# A helical minibinder against RuvC

The target was the crossover junction endodeoxyribonuclease RuvC from Chloroflexota, an enzyme that resolves Holliday junctions.

Target sequence: MRVLGIDPGTLQLGYGLIEEVQGRLHVYDFGTLKFRSSLPMEQRLYQIYSHLLNMVSVLNPDEVAIEEPFMGQGDSQYVSPAFAVGQAQAAVLIASASQGIPIFRYSPSQVKSSVADHGSASKEQVQTMVKLILSLSEPPKPFDASDALAIALCHLRQRAITNLIDTST

Starting binder, 63 residues: RRKISKEEFASIFYDVIDYIKEELGFDKEEVLKNAPEDPEESRQFVILFRFYLTFFLSDFLSQ

Predicted structure:
């Protein structure tokens, strides 16, 4: 099972590809995509879509896992980081859907609870646990790449939990 | 619907401990020995163990 984790953003987007085989985890790739802040939003979204299509073609994931935007208090009509993240997410959703790849969404607290044991874990705590779980020689950098790997791990663990429930019932 | 015997669960339990030691470099005995001065390492071991126990159990029941 190959899972592509995505930490969406319109200026920087994290990605991480993890394969699980018989309980063993292997990292194939991780990193970030960076977009020029001087580009209009629609051009940055097009670049996200285009890069996602290429990543799917090259990396051949079975599933995509993506983090949902943090939804703040009800002033959504004002510009917030969650709005921009939601736009980046939409570009990823469209690219993945166009290739027939199932997409799974996780809240920030689900991801943190899964890899770091509490929903309010720091980025440093998440990064440390990602390094340890994946047996990496160095902490994955930057935090967006670490978060993308954490999203992929969260999905893989949720798949395992779902399988336990289904086979136990 | 498959159930896990006490013996099978114990075997999987030790397989996870061995995997964390051999593949991830966390020796349970060393971590516990150091826990009074380094409780964070003990916390990290518990997270690793719970994380991988989920995978090993899932894999076992899928066979």
């Amino acid at each position: 099972m190959r899972v592509l984790g995505i930490d969406p953003g319109t200026l920087q987007l994290g990605y991480g590809l993890i394969e699980e085989v018989q309980g063993r985890l292997h990292v194939y790739d991780f990193g970030t995509l960076k977009f020029r802040s001087s580009l209009p939003m629609e051009q940055r979204l097009y670049q996200i879509y285009s890069h996602l299509l290429n990543m799917v073609s090259v990396l051949n994931p079975d599933e995509v896992a993506i983090e949902e935007p943090f939804m703040g208090q009800g002033d959504s009509q004002y510009v917030s980081p969650a709005f921009a993240v939601g736009q980046a997410q939409a570009a990823v959703l469209i690219a993945s859907a166009s290739q027939g790849i199932p997409i799974f969404r996780y809240s920030p607290s689900q991801v943190k609870s899964s890899v770091a044991d509490h929903g309010s874990a720091s980025k440093e705590q998440v990064q440390t646990m990602v390094k340890l779980i994946l047996s990496l020689s160095e902490p994955p950098k930057p935090f967006d790449a670490s978060d993308a790997l954490a999203i992929a791990l969260c999905h893989l663990r949720q798949r395992a939990i779902t399988n336990l429930i289904d086979t136990s019932t | 619907r498959r159930k896990i015997s006490k013996e099978e669960f114990a075997s999987i339990f030790y397989d996870v401990i061995d995997y964390i030691k051999e593949e991830l470099g966390f020796d349970k005995e060393e971590v516990l020995k150091n826990a009074p001065e380094d409780p964070e390492e003990s916390r990290q071991f518990v997270i690793l163990f719970r994380f991988y126990l989920t995978f090993f159990l899932s894999d076992f029941l899928s066979q």

The site combined hydrophobic helical surfaces of the target (M129, L132, I133 and L153 to L164) with charged D117 and R157 and a flanking stretch from E20 to L25. The binder met it mainly through helix 3, with additional contacts from helix 1 and the loops. All structures and effects on binding described here were computed predictions, not measurements.

## The middle of helix 3 and its neighbours

The first trial combined F51H and F55W, and the predicted affinity class was severely compromised. Binder F51 had packed against target I133, L153 and R157, while F55 had touched E20, G23, L25, L156, R157 and A160. The variant had no reliable pose. A polar ring at 51, a larger ring at 55, or both may have disturbed the fit.

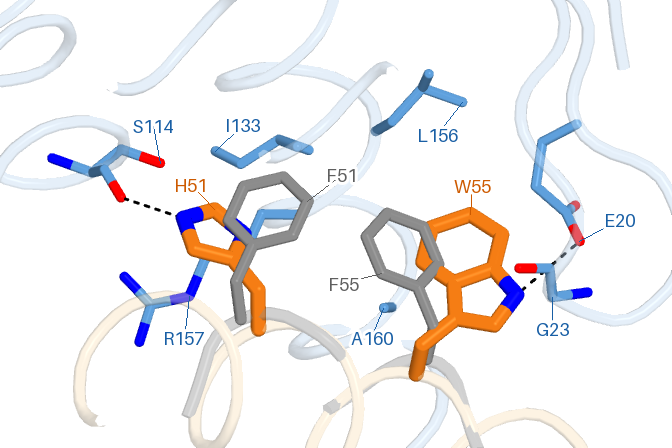
F51H and F55W near target I133, L156, R157 and A160, with old side chains gray, new ones orange and target residues blue. In every panel, a dashed line is a polar contact in that particular model; only those that persist from model to model count as bonds in the text.

Following F51V and F56S, the predicted affinity decreased sharply relative to the starting design. Again, no dependable pose emerged. Since binder F56 had only grazed target G23, the likelier cause was valine's inability to fill the space of F51.

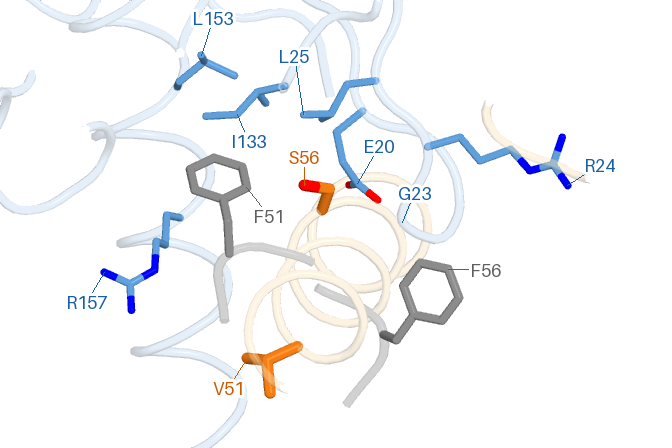
F51V and F56S, laid onto the earlier pose, near target G23, I133, L153 and R157.

The sequence containing E8N and F55L was predicted to bind much more tightly and became the best design so far. Binder position 8, in helix 1, made no steady contact in either form. L55 kept only target G23 and L25 from the phenylalanine's wider set of neighbours. Leucine may have fitted a cramped space more comfortably, although an indirect contribution from E8N remained possible.

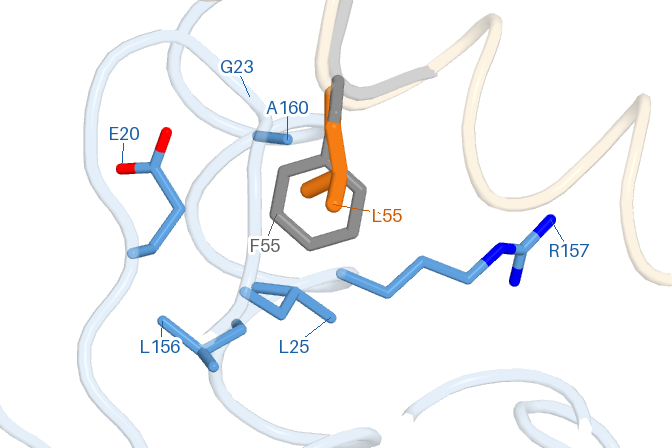
F55L near target E20, G23, L25, L156, R157 and A160.

With Q44N and L55P, the modelled hold on the target loosened greatly, and both were dropped. Binder N44 still packed against target M129 and L132, but P55 exchanged G23 and L25 for A160. Binder F26, R43 and F56 also lost contacts. Proline cannot donate a backbone hydrogen bond and probably distorted helix 3.

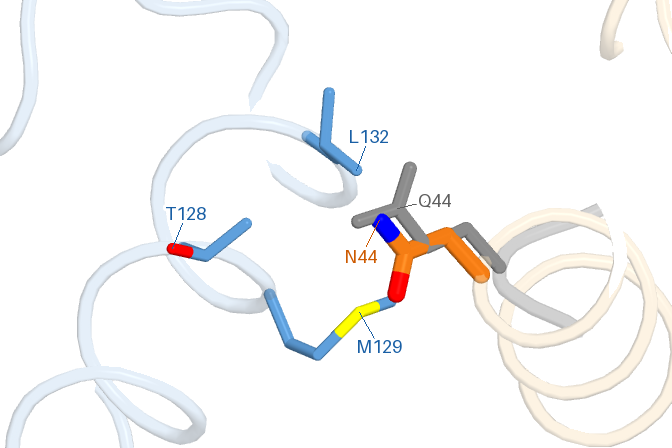
Q44N near target T128, M129 and L132.

For V46R and F56R, the predicted affinity class improved, and both were carried into the best design so far. Binder position 46 had no steady contact before or after. R56 packed against target G23, as the phenylalanine had, and added a hydrogen bond to its backbone. That bond plausibly helped despite the nearby positive charge of target R24, but the two substitutions were not separated.

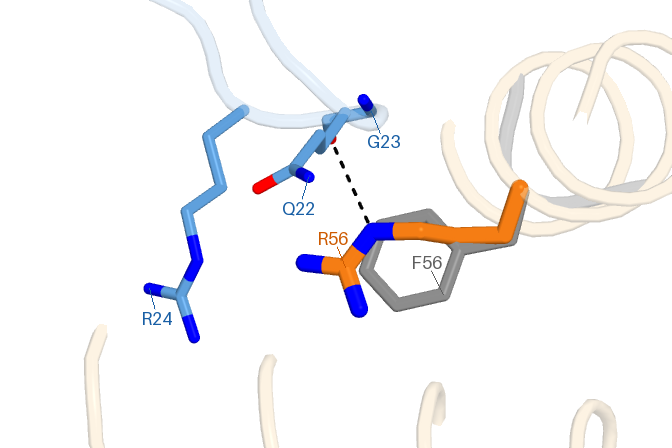
F56R near target Q22, G23 and R24.

## Helix 1 and the end of helix 3

After Y19F and L61V, predicted affinity was roughly maintained, and the best design so far stood. Binder F19 packed against target R24 as tyrosine had, and V61 still reached target L164. Binder E23 gained a salt bridge to target R24, while binder E23 and L24 lost target S135, changes that may have offset each other.

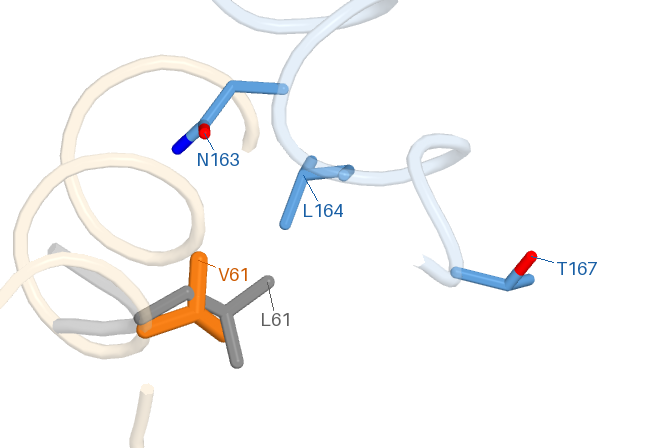
L61V near target N163, L164 and T167.

The sequence containing Y19F and L61M bound with about the same predicted tightness and was not retained. Binder F19 now only brushed target R24, while M61 took over the packing against target L164. This end of helix 3 seemed to accept hydrophobic side chains of different shapes.

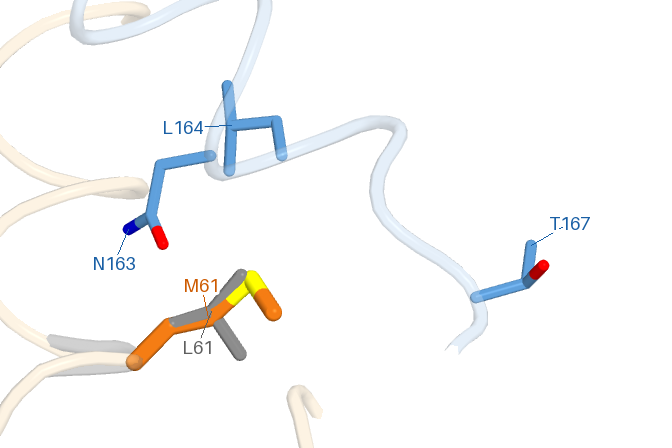
L61M near target N163, L164 and T167.

With F13V and Y19F, the computed hold was essentially unchanged, so neither was adopted. Neither residue at binder position 13 had steady contact with the target, and F19 preserved the packing against target R24. Binder Y52 regained packing against target I133 without evident benefit.

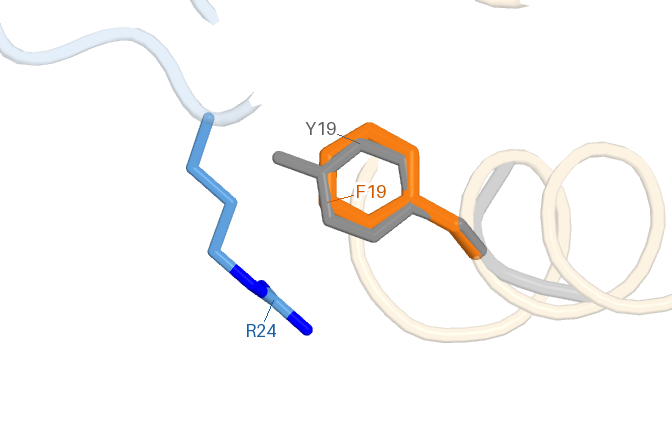
Y19F beside target R24.

The predicted affinity class for S11D and Y19F was likewise about unaltered, and the pair was set aside. Binder position 11 stayed clear of the target, and F19 again lay against target R24. Across these pairings, the tyrosine hydroxyl appeared dispensable.

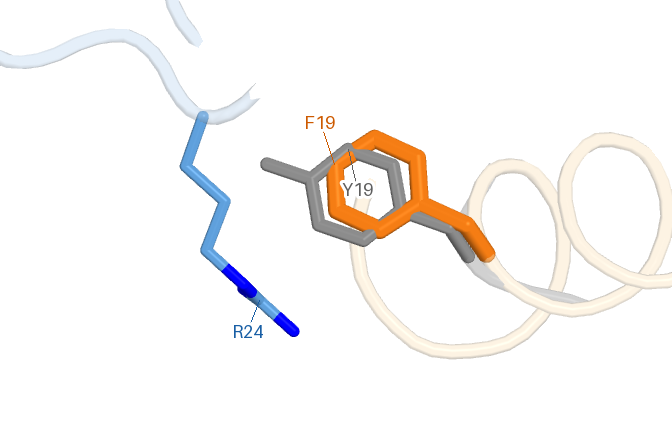
Y19F and its target neighbour R24.

## Polar contacts and hydrophobic packing along helix 3

Following R50F and S58A, predicted affinity decreased relative to the best design so far, which remained in place. Binder R50 had formed a salt bridge with target D117, whereas F50 found no steady partner. A58 kept the packing against target A160 and L164 but lost serine's hydrogen bonds to N163, and binder S62 lost its bond to N163 too. Either substitution could have been costly, since both removed polar contacts.

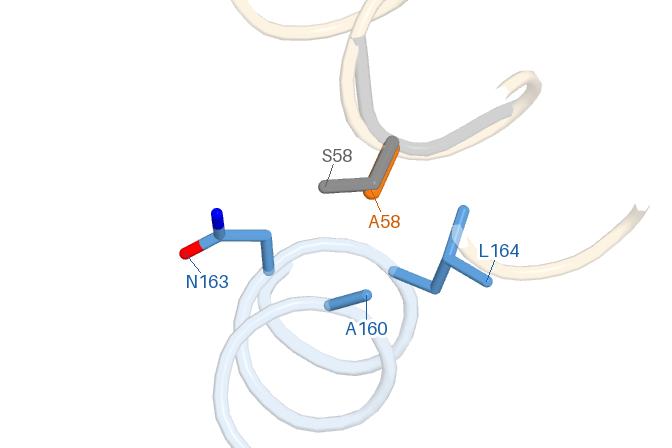
S58A near target A160, N163 and L164.

The sequence containing L48I and L61F was expected to bind about as tightly as before and was not kept. Binder I48 retained target M129 and L132 but lost I133, while F61 added target T167 to the existing L164 contact. Binder R56 lost its hydrogen bond to target G23. Small gains and losses may have balanced.

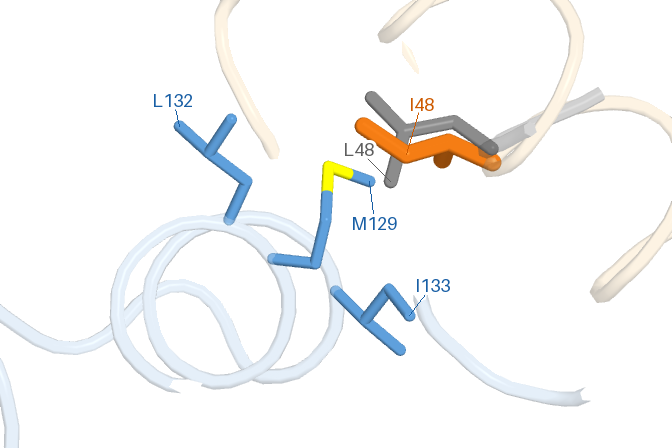
L48I near target M129, L132 and I133.

With L24G and Y52Q, the predicted hold loosened, and the pair was discarded. Binder L24, in helix 1, had packed against target S135, and glycine lost that contact. Y52 had lain against target L25 and hydrogen-bonded to the backbone of I133, whereas Q52 only skimmed them and G23. Binder L48 also lost target M129 and L132, suggesting that the surrounding packing had shifted.

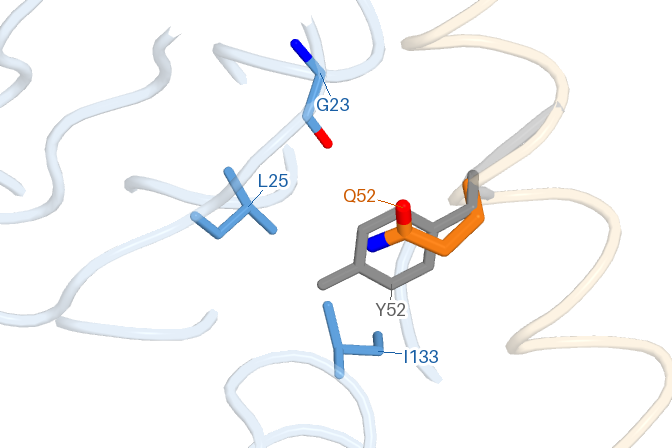
Y52Q near target G23, L25 and I133.

For R43Q and L55W, the predicted affinity class was severely compromised, and neither went forward. Binder R43 had hydrogen-bonded to the backbone of target A116, but Q43 merely grazed H118. W55 touched target E20, G23, R24, L25 and A160, where leucine had by then packed only against L25. Binder Y52 lost target L25, and L61 lost L164. Crowding by tryptophan would fit the earlier results at 55, though the missing hydrogen bond may also have mattered.

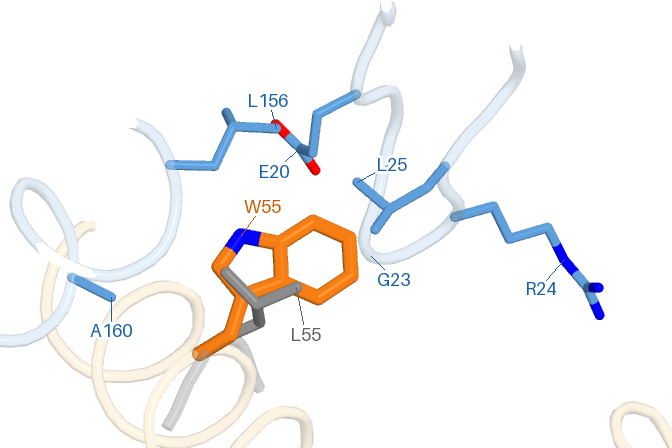
L55W near target E20, G23, R24, L25, L156 and A160.

After I4V and F51H, predicted affinity decreased, leaving the best design so far unchanged. Binder I4, in the N-terminal loop, had scarcely reached target L164, and V4 had no steady contact. H51 kept target L153 and R157 but lost I133, while binder R50 moved close to the similarly charged R157. Histidine was probably a poorer match than phenylalanine for this largely hydrophobic patch.

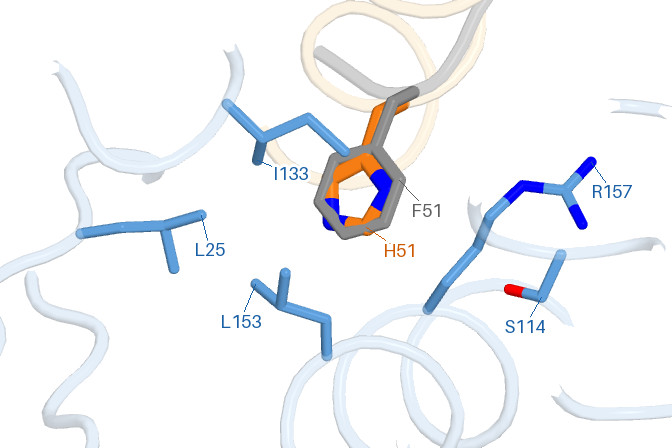
F51H near target L25, I133, L153 and R157.

## The binder loops and helix 3

The sequence containing R1K and R50L was predicted to bind more loosely and was not retained. Binder position 1 touched target T167 only lightly in either form. L50 lost the salt bridge to target D117, and although binder R46 formed one instead, this apparently did not compensate. Binder E23 and L24 also lost target S135, as they had in the R50F variant.

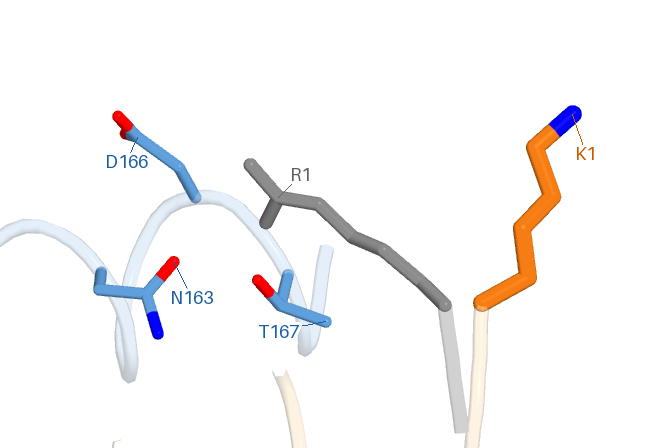
R1K near target N163, D166 and T167.

With F26A and T54S, the modelled hold loosened, and both were dropped. Binder F26, in a loop, had packed against target L132, which alanine did not steadily reach. T54 had packed against target A160, while S54 made only glancing contacts there and nearby. Both substitutions removed nonpolar surface, a plausible cause of the loss.

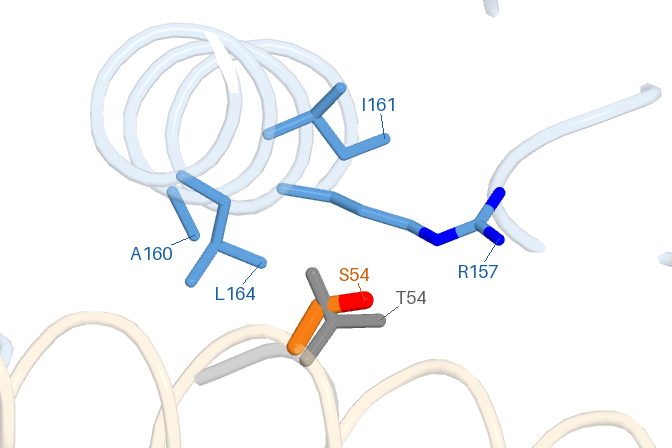
T54S near target R157, A160, I161 and L164.

## What the target asked of a binder

The best design overall carried E8N, V46R, F55L and F56R. It had a confidently modelled interface and was predicted to bind much more tightly than the starting design.

Its sequence: RRKISKENFASIFYDVIDYIKEELGFDKEEVLKNAPEDPEESRQFRILFRFYLTLRLSDFLSQ

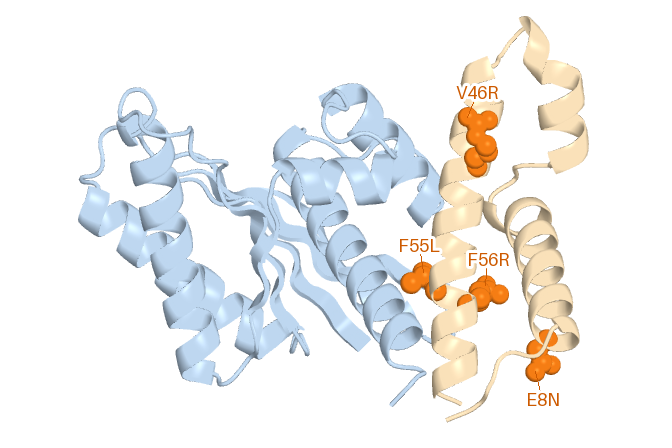
The final complex, with the target pale blue, the binder pale orange and side chains that differ from the start as orange spheres.

Because substitutions came in pairs, the preferences at individual positions remained inferences. The predictions favored an intact helix 3 with a hydrophobic face: binder I47 and L48 against target M129, F51 against I133, L153 and R157, and T54 against A160. Binder Y52 supplied both a ring for target L25 and a hydrogen bond to I133, while F26 covered target L132. At binder position 55, the predictions favored leucine over larger aromatic rings or proline.

Around this core, they favored polar side chains with defined partners: binder R43 with the backbone of target A116, R50 with D117, R56 with the backbone of G23, and S58 and S62 with N163. Binder position 19 tolerated either tyrosine or phenylalanine, and position 61 accepted several hydrophobic residues. The predictions argued against a small or polar residue at 51, a nonpolar residue at 50, and trimming the side chains at 26, 52 or 54. Added bulk at 55 was disfavored even when it touched more of the target.